Designing a minibinder for purine nucleoside phosphoramidase

Target, purine nucleoside phosphoramidase: MAQRMAIMKKENVVAEETIFSKIIRREIPSDIVYQDDLVTAFRDISPQAPTHILIIPNILIPTVNDVSTEHEQALGRMITVAAKIAEQEGIAEDGYRLIMNTNRHGGQEVYHIHMHLLGGRPLGPMLAHKGL

Starting binder, 78 residues: PPPDQSPAEYHAEALTLLDRLQRFIDEYKARLADSGGDDASDAASLRYLRLAFKKTKRRAKRYYRDYRRQERRRRRRQ

A model of the two together, with the target as the first chain:
């Protein structure tokens, strides 16, 4: 299993699937709020705000560093879906934050890119401490 | 949840999900054991699955309680 991951990284491919792949296929329980042929959006299981939704491409892209021009339609769909969900959640007027984390310093845990939609309360400063 | 489903139907669905989640938990535990616990992505996935299991188990208990309450009302009307 570890060798398979290393081989896939060597070929510029990380894993055949992730836990988010199972959510997209509805194999594990999740609160899916939007799904089409390009993207899936579901509520974070451990929300950090009254609205905390993850918006992901259905195709597995491990990190933002792995995107290319053929991914642009899915990536653009993530943004338009975020705006639609923000309206449905009632947070469009007061505002919200969109975050994509990349690799260790960005705090990425699942290597299937996902955009956090956070809202429903004031979110505070961009970072907890200045100088981080 | 769908508005037309009964507590008994929700309970049965929750039990099916618990079984599936347990199988995935076992899968990811094995993957982590095989990697010596060094795969951060597998660790995050296992943490997710355990949280999903806990939430689903709580839902199953609530649906069972609602089913029991509905049955008590039905018996009183008979």

The target site has a hydrophobic middle, including Ile19, Ile28, Pro29 and Ile45, bordered by charged Lys22, Glu27 and Glu109. The binder meets it with two helices. Below, target residues are marked as such, and all others belong to the binder.

Every structure and outcome here is predicted by a model rather than measured. Each mutant is made from, and compared with, the working design, which is replaced only when a mutant improves on it.

Problem. Tyr48 rests on target Ile23, Ile28 and Ile45, and Lys55 on target Ile45. How would Tyr48Val/Lys55Phe fare against the starting design?

Solution. Likely worse, with no dependable binding pose. Valine may fill too little of tyrosine's space, though either mutation could be responsible.

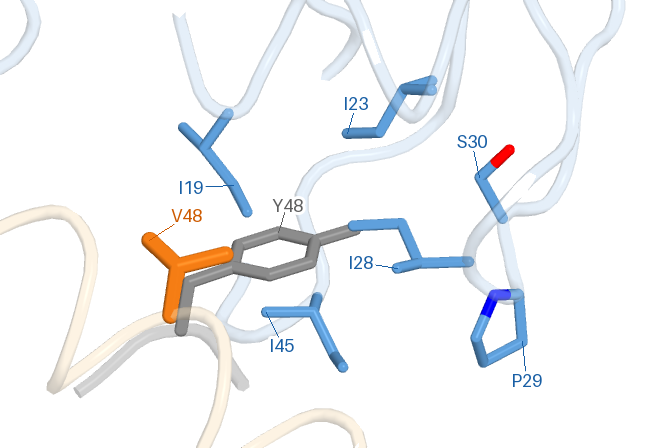
Tyr48Val (old side chain gray, new orange) is shown with target Ile23, Ile28 and Ile45 (blue). These views use one predicted model apiece and draw its polar contacts as dashes; only those that persist from model to model count as bonds in the text.

Problem. Leu49, on the second helix, lies against target Ile19 and Ile28. Is Leu49Asp tolerated?

Solution. No, predicted affinity falls, and the binder's placement becomes uncertain. Burying a carboxylate against two isoleucines is probably costly.

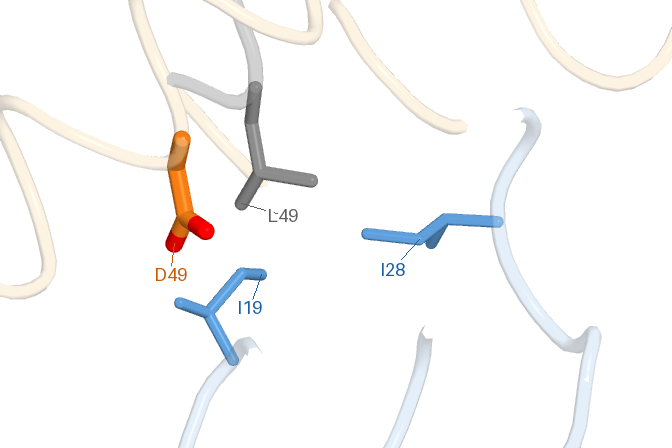
Leu49Asp is overlaid on the earlier pose beside target Ile19 and Ile28.

Problem. Phe24 touches target Lys22 and Ile28, while Tyr48 covers target Ile23, Ile28 and Ile45. Does Phe24Leu/Tyr48Leu hold on more tightly?

Solution. Seemingly not; its modelled grip stays similar. Leu24 keeps target Lys22, and Leu48 shifts to target Ile19, perhaps offsetting the loss of target Ile28 from positions 24, 48 and 49.

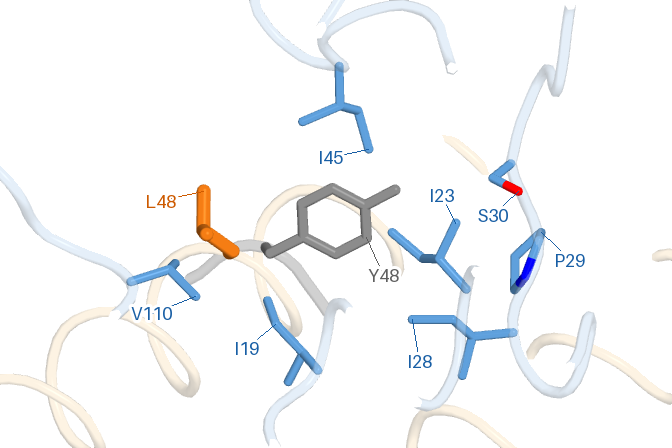
Tyr48Leu appears with target Ile19, Ile23, Ile28 and Ile45.

Problem. Arg31 has no lasting target contact, and Leu51 leans on target Ile45. Is Arg31Phe/Leu51Val a gain or a loss?

Solution. A predicted loss, without a reliable pose. The shorter valine may fail to reach target Ile45, but its effect is not isolated.

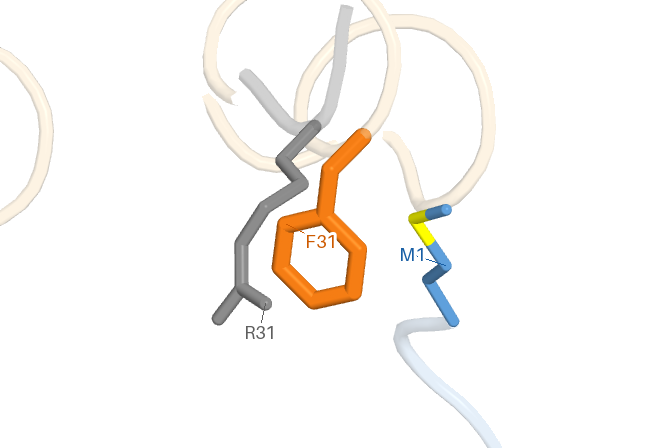
Arg31Phe is overlaid on the earlier pose with target Met1.

Problem. Loop residue Asp39 has no regular target partner, and Ala52 grazes target Pro29 and Ile45. Does Asp39Arg/Ala52Glu bind more poorly, more strongly or comparably?

Solution. More poorly, the model predicts, and no clear pose emerges. Glu52 may push charge into hydrophobic surroundings, although Arg39 could contribute.

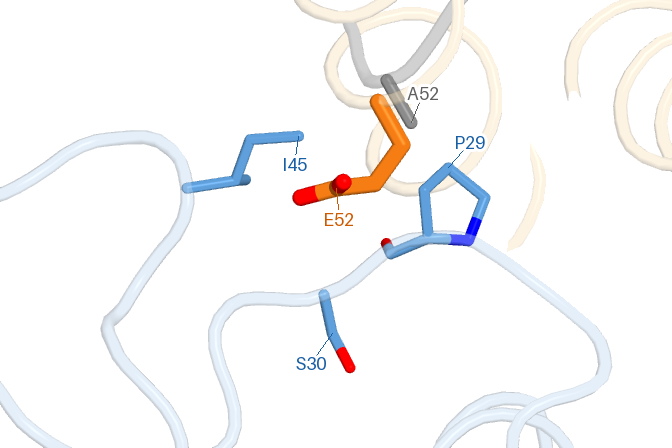
Ala52Glu is overlaid on the earlier pose near target Pro29, Ser30 and Ile45.

Problem. Ser41, early in the second helix, just brushes target Glu109, Val110 and Tyr111. How would Ser41Gln fare?

Solution. Far better in the prediction, and it becomes the working design. Gln41 lies against target Val110 and Tyr111 and hydrogen-bonds to the latter's backbone. Its extra length apparently lets the amide anchor a loop that serine scarcely reaches.

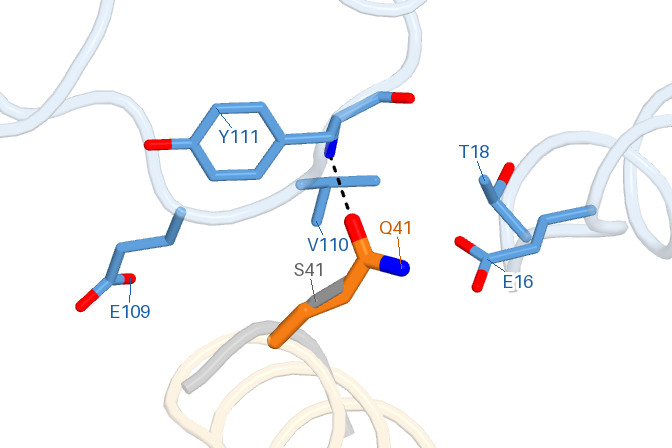
Ser41Gln appears with target Glu109, Val110 and Tyr111.

Problem. Ser45 contacts target Ile19, and Leu49 contacts target Ile19 and Ile28. Is Ser45Ile/Leu49Met tolerated?

Solution. No, computed affinity drops sharply, leaving no trustworthy pose. Reshaping two neighbours on one helix face may spoil the fit around target Ile19, even with hydrophobic replacements.

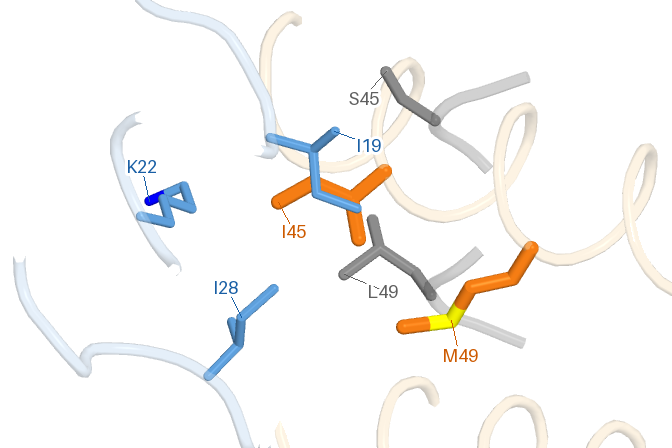
Ser45Ile/Leu49Met appears with target Ile19, Lys22 and Ile28.

Problem. Tyr28 skims target Lys22, and Gln41 engages target Val110 and Tyr111. Does Tyr28His/Gln41Phe hold on more tightly?

Solution. No, its predicted grip loosens. His28 still skims target Lys22, while Phe41 retains only packing against target Tyr111. The missing hydrogen bond is a plausible cause.

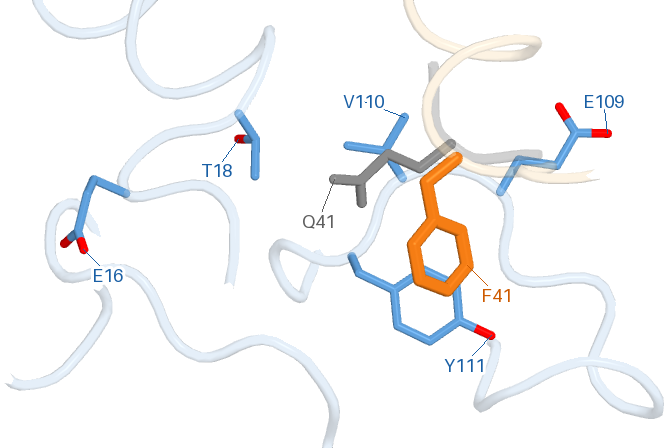
Gln41Phe appears with target Val110 and Tyr111.

Problem. Leu17, on the first helix, touches target Pro29, while Arg77 makes no consistent target contact. Is Leu17Asp/Arg77Leu a gain or a loss?

Solution. A predicted gain, and both mutations are kept. Asp17 still touches target Pro29, Leu77 remains unengaged, and Arg20 now packs against target Glu27. Asp17 might help position Arg20, but neither mutation can be credited alone.

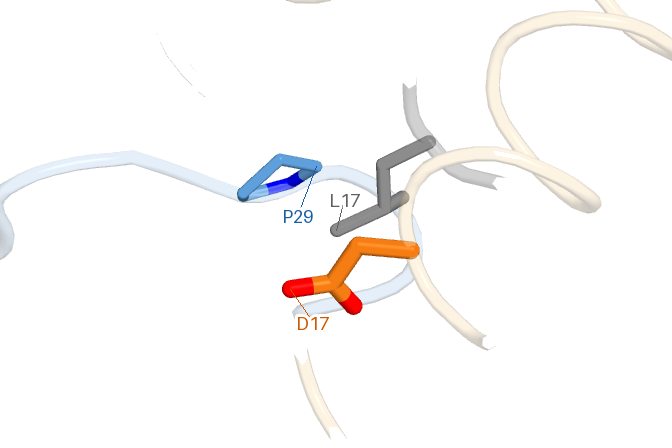
Leu17Asp appears with target Pro29.

Problem. Arg47 forms a salt bridge with target Glu109, and Lys55 rests on target Ile45. Does Arg47Lys/Lys55Glu bind more poorly, more strongly or comparably?

Solution. Predicted binding is comparable. Both contacts survive, and Tyr28 settles against target Lys22. Lysine apparently supplies the same useful charge as arginine, while position 55 may pack through its carbon stem.

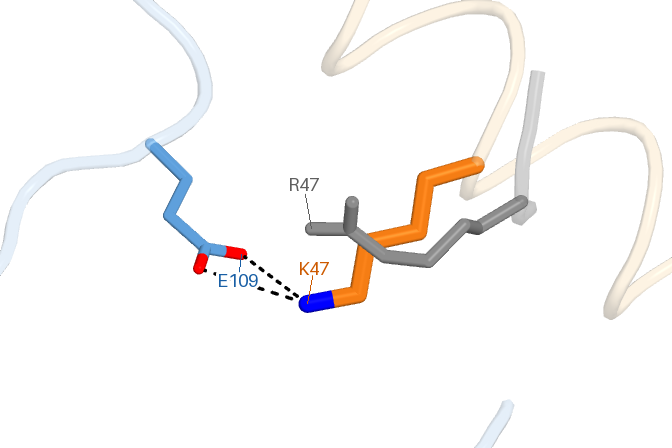
Arg47Lys appears with target Glu109.

Problem. Leu21 sits on target Ile28 and Pro29, and Ser45 now only grazes target Ile19. How would Leu21Glu/Ser45Met fare?

Solution. Likely far worse, with no convincing pose. Charge on the hydrophobic patch is a reasonable suspect, though methionine may also fit badly.

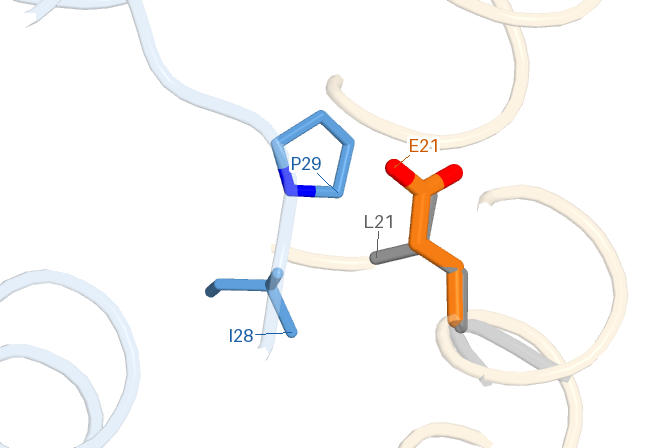
Leu21Glu is overlaid on the earlier pose beside target Ile28 and Pro29.

Problem. Tyr48 now spans target Ile19, Ile23, Ile28 and Ile45, while Ala52 hardly reaches target Ile45. Is Tyr48Ile/Ala52Thr tolerated?

Solution. Yes, and predicted affinity even improves, so both join the working design. Ile48 and Ser45 pack against target Ile19, and Thr52 reaches target Pro29. Two medium side chains may fit this surface better than one large and one small.

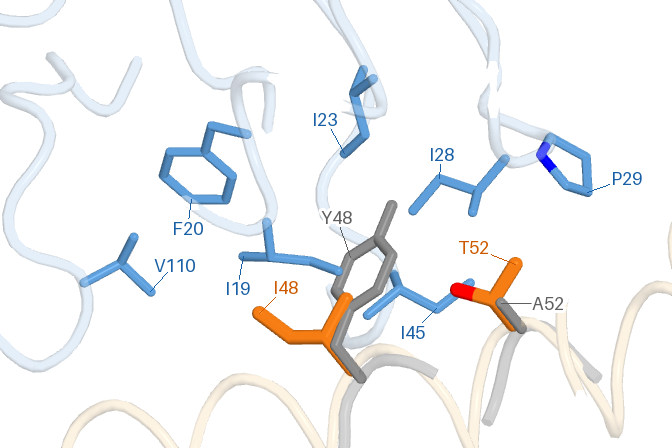
Tyr48Ile/Ala52Thr appears with target Ile19, Ile28, Pro29 and Ile45.

Problem. Phe24 lies against target Lys22 and Ile28, and Ser45 against target Ile19. Does Phe24Tyr/Ser45Glu hold on more tightly?

Solution. Its modelled grip stays similar. The old contacts persist, Tyr24 hydrogen-bonds to target Glu27, and Glu45 touches target Thr18 and hydrogen-bonds to the backbone of target Ile19. These bonds may only repay the cost of shedding water.

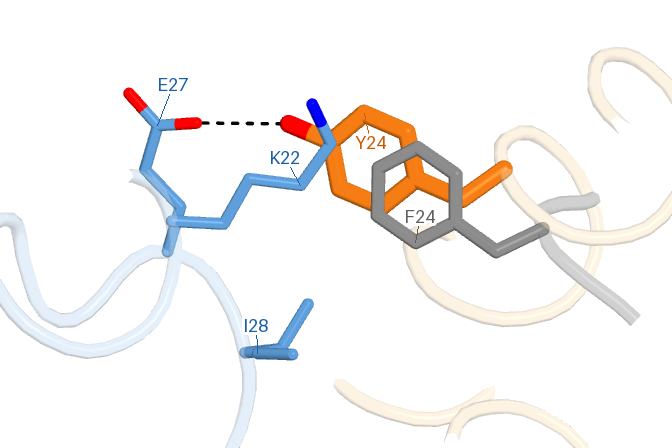
Phe24Tyr appears with target Lys22, Glu27 and Ile28.

Problem. Gln41 holds target Val110 and Tyr111, and Ala44 touches target Glu109. Is Gln41Tyr/Ala44His a gain or a loss?

Solution. A computed loss. Tyr41 contacts target Glu109 and Tyr111, hydrogen-bonding to the latter, and His44 hydrogen-bonds to target Glu109. These additions apparently cannot replace glutamine's backbone bond and the Arg47 salt bridge, which both disappear.

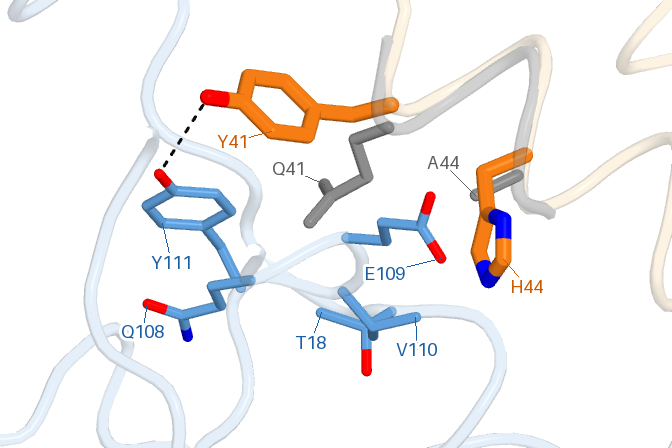
Gln41Tyr/Ala44His appears with target Glu109, Val110 and Tyr111.

Problem. Arg20 lies along target Glu27 and hydrogen-bonds to its backbone. Does Arg20Ile bind more poorly, more strongly or comparably?

Solution. Far more poorly, by prediction. The binder adopts a different pose, with Ile20 against target Ile19. Isoleucine's side chain cannot donate the hydrogen bond, which probably helps align the first helix.

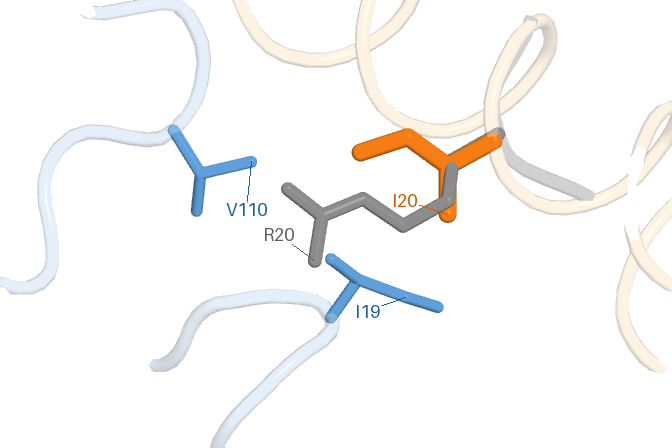
Arg20Ile appears with target Ile19 and Val110, the old binder overlaid on the new pose.

Problem. Leu51 contacts target Ile45, and Arg59 lightly brushes target Pro29. How would Leu51Arg/Arg59Gln fare?

Solution. Likely on par with the working design. Arg51 keeps target Ile45 and hydrogen-bonds to target Ser46, Gln59 has no stable partner, and Phe24 picks up target Glu27. Arginine's long stem seems able to stand in for leucine.

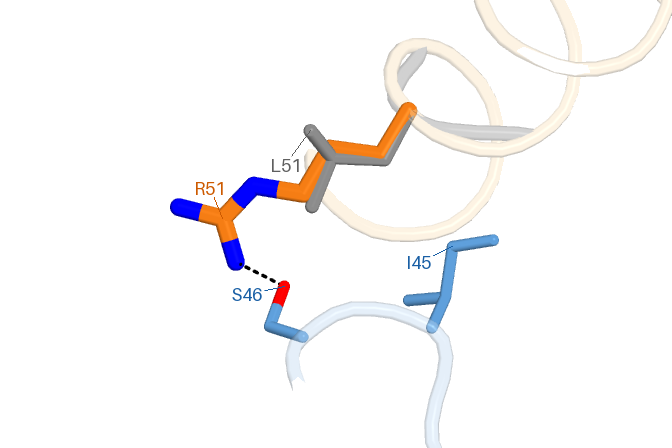
Leu51Arg appears with target Ile45 and Ser46.

Problem. Arg20 engages target Glu27, and Lys55 touches target Ile45. Is Arg20Ile/Lys55Tyr tolerated?

Solution. No, predicted affinity declines. Tyr55 keeps target Ile45, but Ile20 only skims the surface. Leu21, Ile48 and Thr52 lose target Ile28, Ile19 and Pro29, respectively, again suggesting that Arg20 steadies the wider interface.

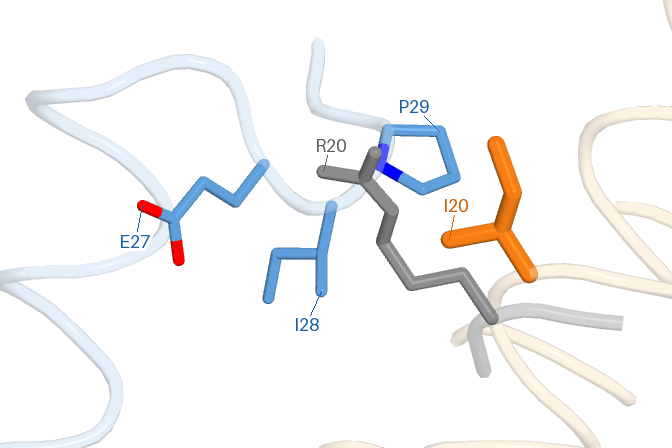
Arg20Ile appears with target Glu27, Ile28 and Pro29.

Problem. Phe24 covers target Lys22 and Ile28. Does Phe24Leu alone hold on more tightly?

Solution. Its computed grip stays similar. Leu24 retains target Lys22, but it and Leu49 both lose target Ile28. The aromatic ring appears dispensable.

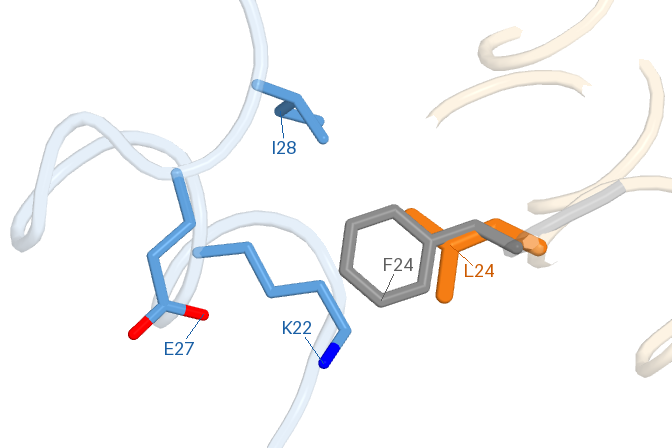
Phe24Leu appears with target Lys22, Glu27 and Ile28.

Problem. Leu21 rests on target Ile28 and Pro29. Is Leu21Ile a gain or a loss?

Solution. Seemingly neither; the prediction is a wash. Ile21 keeps only target Pro29, and staying hydrophobic may be enough.

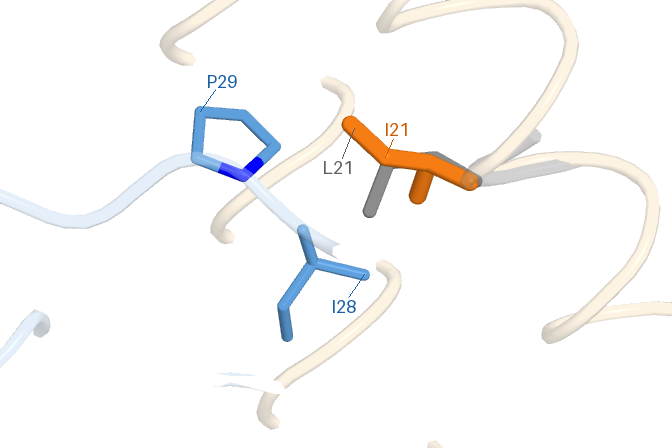
Leu21Ile appears with target Ile28 and Pro29.

The best design carries Leu17Asp/Ser41Gln/Tyr48Ile/Ala52Thr/Arg77Leu and is predicted to bind far better than the start, with a confidently modelled interface.

Final sequence: PPPDQSPAEYHAEALTDLDRLQRFIDEYKARLADSGGDDAQDAASLRILRLTFKKTKRRAKRYYRDYRRQERRRRRLQ

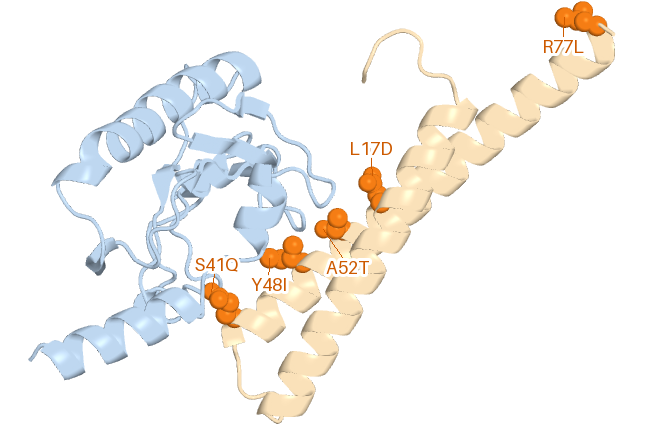
The final complex shows the target in pale blue, the binder in pale orange and the mutated side chains as orange spheres.

The predictions favor polar anchors around a hydrophobic middle. Single mutations support two anchors: Arg20, bonded to the backbone of target Glu27, and Gln41, bonded to the backbone of target Tyr111. Arginine or lysine at 47 pairs with target Glu109, beside a small Ala44.

In the middle, they favor leucine or isoleucine at 21, leucine at 49, and Ile48 together with Thr52, covering target Ile19, Ile28 and Pro29. Position 24 accepts phenylalanine, leucine or tyrosine, while 51 and 55 accept long side chains, even charged ones, against target Ile45. Asp17 and Leu77 are supported only as a pair.

The predictions disfavor isoleucine at 20 and aspartate at 49. Less certainly, because the evidence comes from double mutants, they disfavor glutamate at 21 or 52, aromatic rings at 41, isoleucine or methionine at 45, and valine at 48 or 51.